Nanobody mutations at a charged and aromatic site on a Hyphomicrobiales transmembrane protein

A surface that mixes charged and aromatic side chains poses a chemical problem: a binder gains by covering rings and aliphatic carbon, but pays for each charge it strips of water and leaves without a partner. The target here, a transmembrane protein from Hyphomicrobiales (possibly a single domain of it), presented such a surface, largely on helices. The binder was a nanobody of 126 residues. All structures and effects were predicted by computer, and none was measured in the laboratory.

Target sequence: MQAQEVLDFWFVEHGPEDWYSGDPEFDARCAARLSDLYERAIRCELWSWRETPKGRLAEIILLDQLSRQFNRGSAKAFASDTMALALAQEIVARGLDAELSVHEKLFAYMPYQHSESLLVQEESLRLFRALGDDQYLPYALEHHDIIARFGRFPLRNAALDRTSTPEELAYVKEREGKAY

Starting nanobody: EVQLVESGGGVVQPGGSLRLSCAASGFTLSGYVMYWYRQAAGIERELIASILSSGETYYVDSVKGRFTISRDNSENTMYLQMNSLRAEDTGLYYCAKGGLDVDGFVMYKLEEVAVWGQGTLVTVSS

Predicted starting complex, target first:
Amino acid sequence: MQAQEVLDFWFVEHGPEDWYSGDPEFDARCAARLSDLYERAIRCELWSWRETPKGRLAEIILLDQLSRQFNRGSAKAFASDTMALALAQEIVARGLDAELSVHEKLFAYMPYQHSESLLVQEESLRLFRALGDDQYLPYALEHHDIIARFGRFPLRNAALDRTSTPEELAYVKEREGKAY
Amino acid sequence: EVQLVESGGGVVQPGGSLRLSCAASGFTLSGYVMYWYRQAAGIERELIASILSSGETYYVDSVKGRFTISRDNSENTMYLQMNSLRAEDTGLYYCAKGGLDVDGFVMYKLEEVAVWGQGTLVTVSS
């Protein structure tokens, strides 16, 4: 089952020590196993996976997480964000997230946290407060605060060919060399 | 080299106060989410307080109203003011540097990319 291959790879064969590593070897393993499925996901060819909550989660991981790992420094890293968000909103609206574990919910909700919409960021806070594990709430708050302050993520400006304001440039300079 | 050094622990009576310090080197502390954790004997580390890059703070319920996290950017140092200490506050206190995923790459989780100090011991006993 192709959707289960994504879930087994992401949650069983790998874990937090890999997800957050920034390790080129992990990126290479992702590409070797999942790049074909990723390419199908960005073309919206995986709609049959939406029959189950976990199939929807597998599609979201391809669109939200692997897009970033495969396209570091490129606008393509963010190109599928609205598709991933729409899928996540459907999971929440139908209450399908009740079937997901805490770690599965983290990735199902991540498209909210990655949004440059303040309204969506407010919903992100609601979801992360309800998660039942307070360790993740500071990250949701940090993302919300950035959007509340700037209306966008300034560290994306270079990749998206967006002209930074002076205030955004100061923000980026404080974090130079530490965003990875 | 990124380093965190905790200090200020000691022995104090119930109801007493302590101020912990976390001196950072190798990075600018105010650019990151920073954390205080504690670990009682035989228990996993638990998050107790956070300060966001904005300066906004978060506390778990067990310490809210008693503990205050703050920072001094000119000294690149974070603090934890602990008041109304209880026996259950006894433990080893760690500061931790968060990784900051502000461009939406990967959600940061403390176990894998956080830098930890060596800890400072707080003992609350009569």
């Amino acid at each position: 089952m192709q959707a289960q291959e994504v879930l087994d790879f992401w949650f069983v064969e790998h874990g937090p020590e890999d997800w957050y590593s920034g390790d080129p070897e992990f990126d290479a393993r992702c590409a070797a196993r999942l790049s074909d499925l990723y390419e199908r996901a960005i073309r919206c060819e995986l709609w049959s996976w939406r029959e189950t909550p976990k199939g929807r989660l597998a599609e979201i991981i391809l669109l939200d997480q692997l897009s970033r790992q495969f396209n570091r420094g490129s606008a393509k890293a963010f190109a599928s964000d609205t598709m991933a968000l729409a899928l996540a909103q459907e999971i929440v609206a139908r209450g399908l997230d009740a079937e997901l574990s805490v770690h599965e919910k983290l990735f199902a909700y991540m498209p909210y946290q990655h949004s440059e919409s303040l309204l969506v960021q407010e919903e992100s806070l609601r979801l992360f407060r309800a998660l039942g594990d307070d360790q993740y709430l500071p990250y949701a708050l940090e993302h919300h605060d950035i959007i509340a302050r700037f209306g966008r993520f300034p560290l994306r400006n270079a990749a998206l060919d967006r002209t930074s304001t002076p205030e955004e440039l100061a923000y980026v300079k404080e974090r130079e060399g530490k965003a990875y | 080299e990124v380093q965190l050094v905790e200090s200020g622990g000691g022995v104090v009576q119930p109801g007493g106060s302590l101020r912990l310090s976390c001196a950072a080197s190798g990075f600018t502390l105010s650019g990151y989410v920073m954390y205080w954790y504690r670990q009682a004997a035989g228990i996993e580390r638990e998050l107790i307080a956070s300060i966001l890059s904005s300066g906004e703070t978060y506390y778990v319920d067990s310490v809210k109203g008693r503990f205050t996290i703050s920072r001094d950017n000119s000294e690149n140092t974070m603090y934890l003011q602990m008041n109304s200490l209880r026996a259950e506050d006894t433990g080893l206190y760690y500061c931790a540097k968060g990784g900051l995923d502000v461009d939406g790459f990967v959600m940061y989780k403390l176990e894998e990319v956080a830098v930890w100090g060596q800890g400072t011991l707080v003992t609350v006993s009569s």

Residues were numbered sequentially along each chain, without an antibody numbering scheme. Each design was made from, and compared with, the best so far, called the template. Mutations were always in the binder, whose recognition loops are termed CDR1, CDR2 and CDR3.

1. The first design combined Y35R in CDR1 with D101S in CDR3. Tyr35 had rested against target Pro138 and Tyr139, hydrogen-bonding to the latter, while Asp101 had grazed target His143. The design was disfavored by the calculation, and the starting sequence remained the template. The variant could not be placed reliably on the target, so contacts offered no explanation, and neither mutation could be blamed alone.

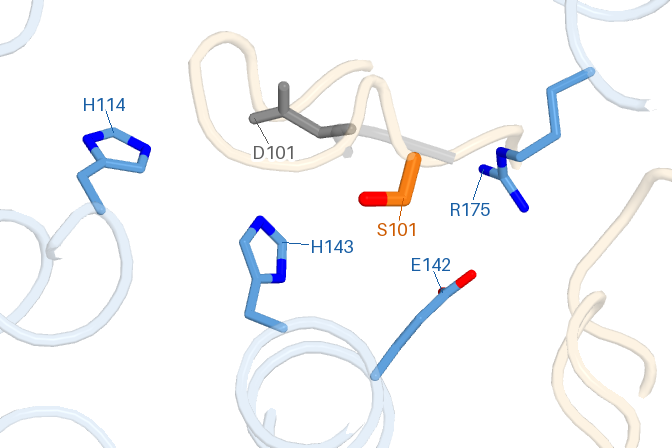
D101S is shown with target His114, Glu142, His143 and Arg175, the old side chain in gray, the new in orange and the target residues in blue. In every panel, a dashed line is a polar contact in that particular model; a bond that most other predictions lack is treated as absent in the text.

2. V102P and L110F both altered CDR3. Val102 had lain against target Ile146 and Leu155, whereas Leu110 had no steady partner. The modelled interface improved, and this design became the template. Pro102 met target His143 and Ile146, and Phe110 brushed target Ser21. The binder also shifted, gaining contacts that included a hydrogen bond from its Ser30 to target Glu174. Proline may have helped by restricting the loop, although the two mutations were not separated.

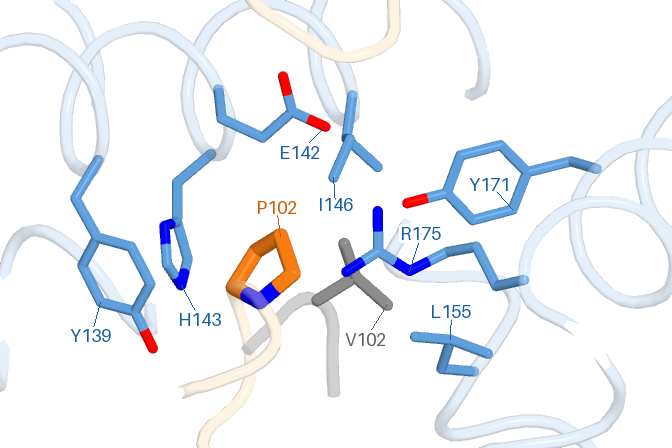
V102P is shown among target residues including His143, Ile146 and Leu155.

3. F105I and Y108E replaced two aromatic residues in CDR3. Phe105 had contacted target Arg68 and Tyr180, and Tyr108 had skimmed target Tyr20, Ser21 and Gly22. By the model, this design was less likely to bind, and it was set aside. No dependable pose emerged. Lost ring surface or the added charge could have been responsible.

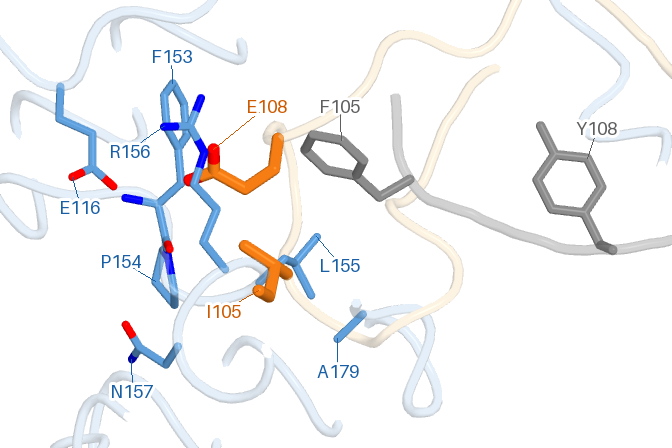
Y108E and F105I are laid onto the earlier design's pose, near target Phe153, Leu155 and Arg156.

4. Y35T shortened a CDR1 side chain that, in the current template, leaned on target Pro138. The design was predicted to bind far more tightly and became the template. Thr35 itself made no steady target contact. The pose shifted, bringing binder Val106 against target Phe107, while binder Asp101 lost target Leu155 and binder Pro102 lost target His143 and Ile146. A small residue probably allowed a better seating than tyrosine did, room that the long arginine of design 1 would not have provided.

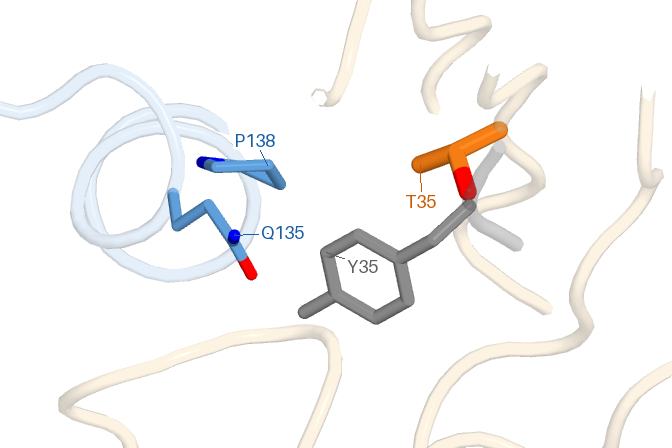
Y35T is shown with target Gln135 and Pro138.

5. S54L in CDR2 was paired with G99E in CDR3. Ser54 had hydrogen-bonded to target Asp145, and the Gly99 backbone to target Tyr139. The pair outperformed the template in silico and was carried forward. Leu54 nestled among target Asp145, Ile146, Arg149 and Tyr171, while Glu99 kept the backbone bond and reached target Tyr20. A like-charge approach between binder Glu56 and target Asp145 disappeared, as did contact between binder Tyr108 and target Tyr136. Leucine plausibly buried more nonpolar surface than serine could, though Glu99 may have shared in the gain.

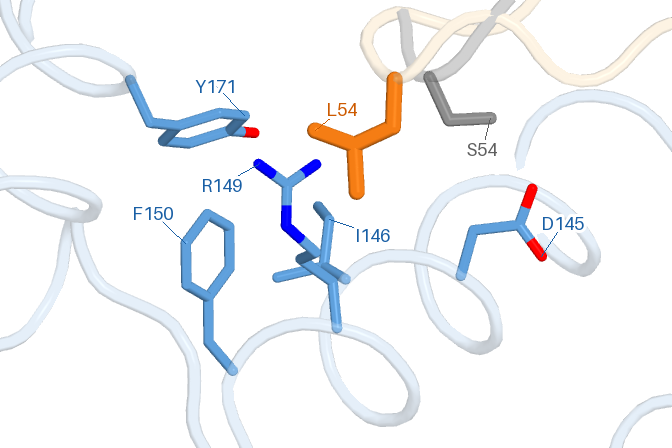
S54L is shown with target Asp145, Ile146, Arg149, Phe150 and Tyr171.

6. T28H changed a CDR1 residue in glancing contact with target Glu174. Predicted binding was essentially unchanged, and the template was kept. Histidine touched Glu174 just as lightly, which suggested a peripheral position, although elsewhere binder Phe105 lost contact with target Arg68.

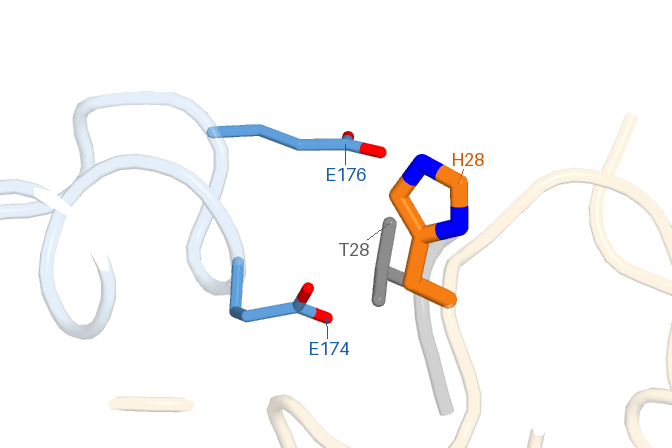
T28H is shown with target Glu174 and Glu176.

7. Y32K in CDR1 accompanied K109Y in CDR3. Tyr32 had lain along target Lys178 and hydrogen-bonded to it; Lys109 had formed a salt bridge with target Asp133 and touched Gln135 and Tyr136. The calculation showed no clear preference, so the template stood. In a shifted pose, Lys32 hydrogen-bonded to the backbone of target Glu174 and Arg175, and Tyr109 contacted and hydrogen-bonded to target Tyr20 and Tyr139. These gains apparently balanced the losses, which included the bond from binder Tyr37 to target Gln135.

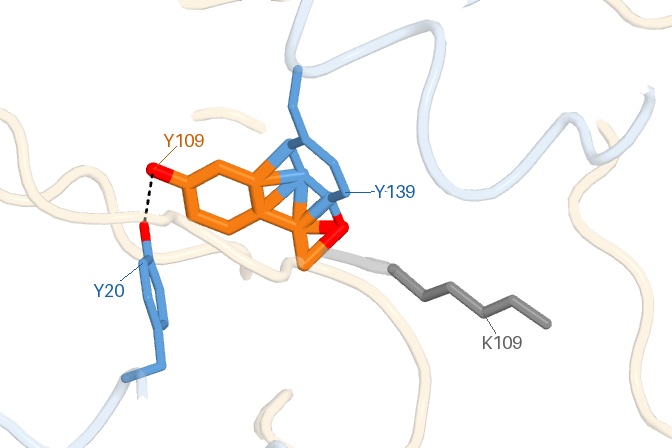
K109Y is shown with target Tyr20 and Tyr139, the old binder laid onto the new pose.

8. D103Y and G104Y placed adjacent rings in CDR3. Asp103 had rested on target Arg68 and bonded to it through the backbone, and the Gly104 backbone had bonded to target His114. The design performed about as well as the template in silico and was not adopted. Tyr103 reached target Gly73, Phe78 and Ala159, while Tyr104 found no steady partner. New nonpolar contact may have offset the lost hydrogen bonds.

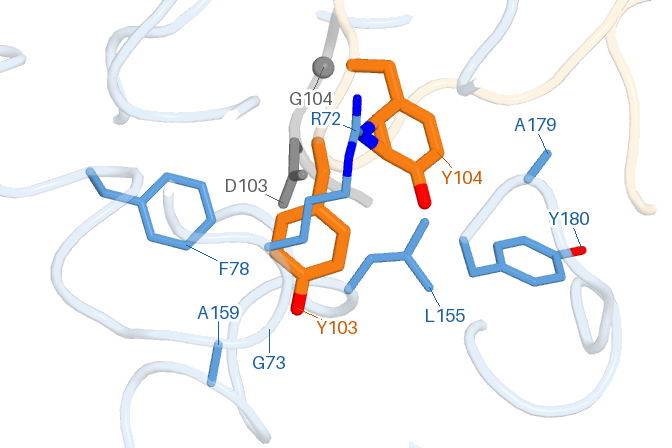
D103Y and G104Y are shown among target residues including Gly73, Phe78 and Ala159.

9. F105L and E112G altered CDR3, where Phe105 had lain against target Arg68 and Arg72, and Glu112 against target Pro16. The modelled interface neither improved nor deteriorated appreciably, and the template was retained. Leu105 only grazed target Arg68 and Tyr180, as Gly112 did target Tyr139. The pose shifted, and fresh contacts, such as binder Val33 with target Tyr139, may have compensated.

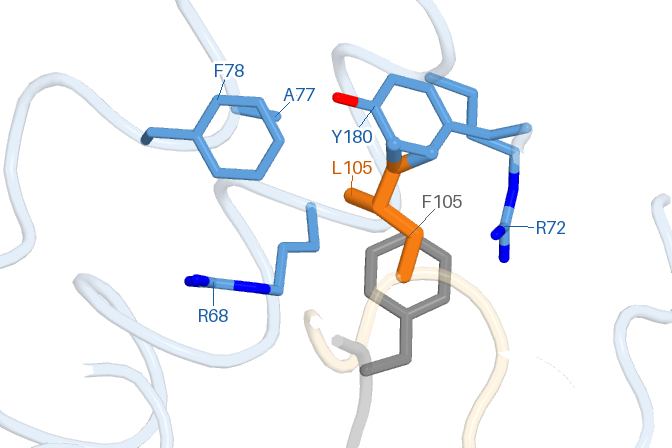
F105L is shown near target Arg68, Arg72 and Tyr180, the old binder laid onto the new pose.

10. F105Y added a hydroxyl to the same ring beside target Arg68 and Arg72. By the model, the design was about as likely to bind as the template, which was kept. Tyr105 retained both arginine contacts, touched target Gln69, and hydrogen-bonded to target Arg72 and, through its backbone, Gln65. The new bonds perhaps only repaid the cost of displacing water.

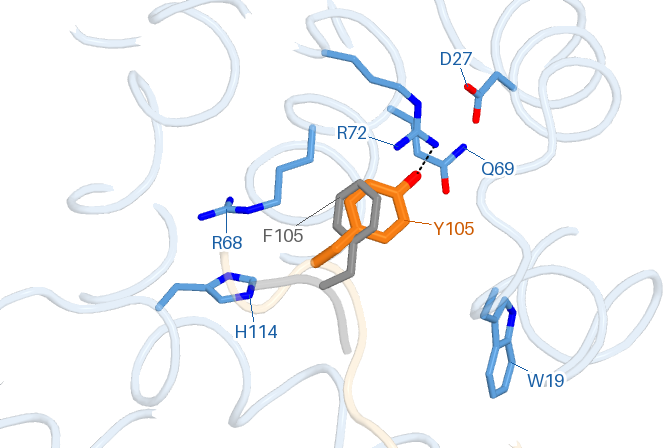
F105Y is shown among target residues including Arg68, Gln69 and Arg72.

11. Y32R and P102E introduced charges into CDR1 and CDR3. Tyr32 had engaged target Lys178, and Pro102 by now sat against target Leu155 and Tyr180. Predicted binding stayed level, and neither mutation was kept. Arg32 made only marginal contact with target Arg175, and Glu102 with target Leu155. The contacts did not explain this tolerance, but proline appeared dispensable in this setting.

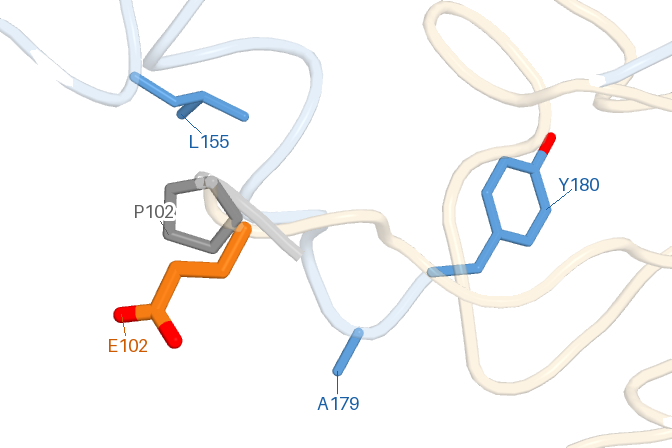
P102E is shown with target Leu155, Ala179 and Tyr180.

12. L54S restored the CDR2 serine, and F105G removed a CDR3 side chain. Leu54 had covered target Asp145, Ile146, Arg149 and Tyr171, and Phe105 target Arg68 and Arg72. The design was predicted to bind more weakly and was dropped. Ser54 regained its hydrogen bond to target Asp145, and the Gly105 backbone bonded to target His114, while binder Pro102 left target Leu155. The polar bonds probably could not replace the buried surface, although the cost could not be divided between the mutations.

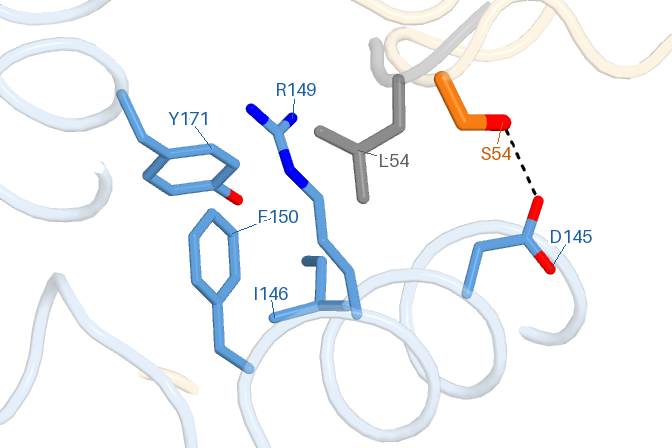
L54S is shown with target Asp145, Ile146, Arg149, Phe150 and Tyr171.

13. L54S was next combined with Y108K in CDR3. Leu54 had occupied the same patch, and Tyr108 had rested on target Leu106. The modelled interface deteriorated sharply, leaving the template in place. Ser54 again bonded to target Asp145, Lys108 scarcely reached target Gln135, and binder Leu47, Tyr58 and Phe105 lost packing against target Gln135, Asp134 and Arg72, respectively. A second decline with L54S implicated the loss of leucine, and a charge at a position that had met nonpolar surface may have deepened it.

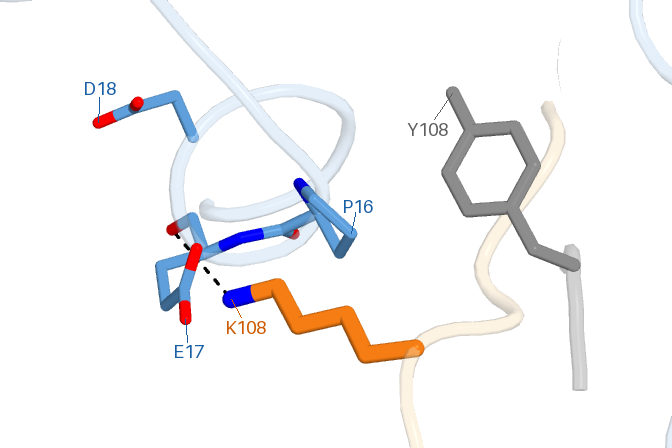
Y108K is shown with target Pro16, Glu17 and Asp18, the old binder laid onto the new pose.

14. Y108M alone replaced the CDR3 ring that contacted target Leu106. The design roughly matched the template in silico and did not displace it. Met108 settled against target Tyr20 instead. An uncharged, fairly large side chain thus seemed sufficient, consistent with the poorer results for glutamate and lysine, though each of those came with a second mutation.

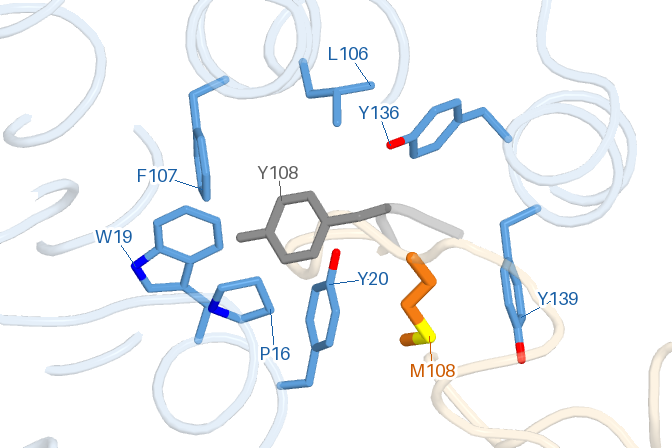
Y108M is shown among target residues including Tyr20, Leu106 and Phe107.

15. T28K returned to the CDR1 threonine that lightly touched target Glu174. The calculation neither favored nor disfavored it, and threonine was retained. Lys28 lay against target Tyr180 and formed no salt bridge with Glu174. A flexible side chain at the rim probably buried too little to matter.

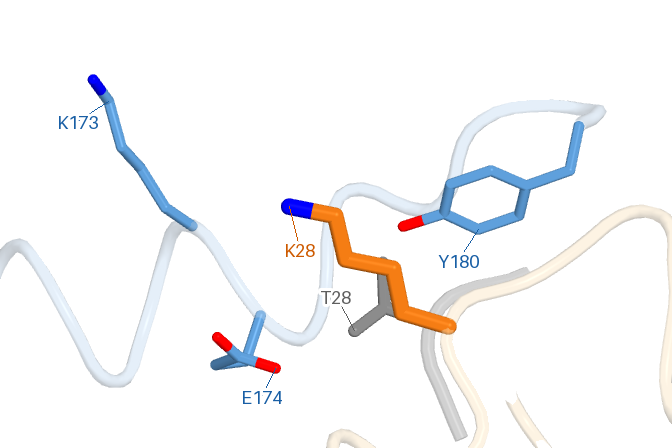
T28K is shown with target Lys173, Glu174 and Tyr180.

16. S53T added a methyl group in CDR2, where Ser53 had hydrogen-bonded to target Glu142 through both backbone and side chain. Predicted affinity remained about the same, and the template stood. Thr53 kept both bonds and added some packing against Glu142, so conserving the hydroxyl likely made the exchange neutral.

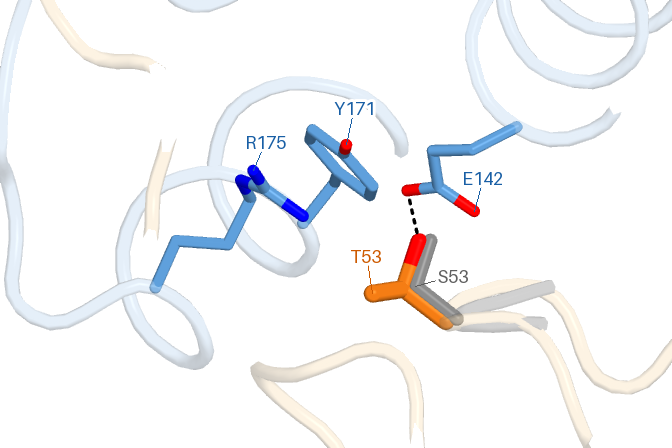
S53T is shown with target Glu142, Tyr171 and Arg175.

The best design overall was design 5, which carried Y35T, S54L, G99E, V102P and L110F. Its interface was modelled with confidence, and it was predicted to bind far more tightly than the starting nanobody.

Final sequence: EVQLVESGGGVVQPGGSLRLSCAASGFTLSGYVMTWYRQAAGIERELIASILSLGETYYVDSVKGRFTISRDNSENTMYLQMNSLRAEDTGLYYCAKGELDPDGFVMYKFEEVAVWGQGTLVTVSS

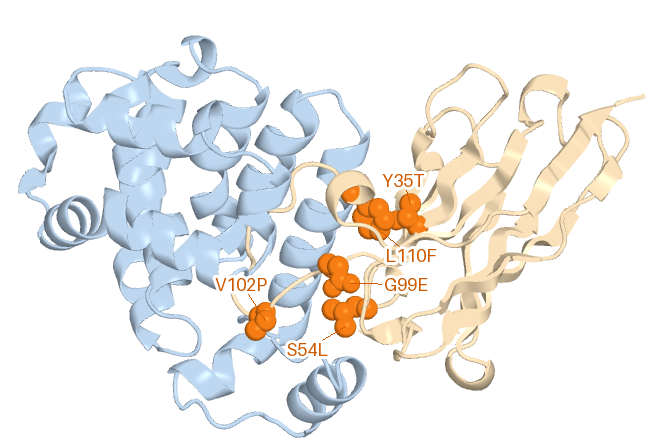
The whole final complex is shown with the target in pale blue, the binder in pale orange and the side chains that differ from the start as orange spheres.

Taken together, the predictions favored a small residue at binder position 35, where threonine gave the only gain traceable to a single mutation, apparently by letting the binder reseat. They also favored designs with a nonpolar leucine at 54, against target Ile146, Tyr171 and their charged neighbors, although this residue was never varied alone. Beside it, either serine or threonine at 53 satisfied target Glu142.

CDR3 supplied much of the remaining modelled interface. Binder Glu99, Phe110 and Val113 lay around target Tyr139, while the framework residues Tyr37 and Leu47 met target Gln135. Binder position 105 accepted phenylalanine, tyrosine or, alongside E112G, leucine, and position 108 accepted tyrosine or methionine, suggesting a preference for sizeable, uncharged side chains. Positions 28, 32, 102 to 104, 109 and 112 tolerated the replacements tried, and extra hydrogen bonds did not reliably improve predicted binding. The calculations disfavored designs with arginine at 35, a return to serine at 54, isoleucine or glycine at 105, or either charge at 108, with the caution that each was seen only beside another mutation.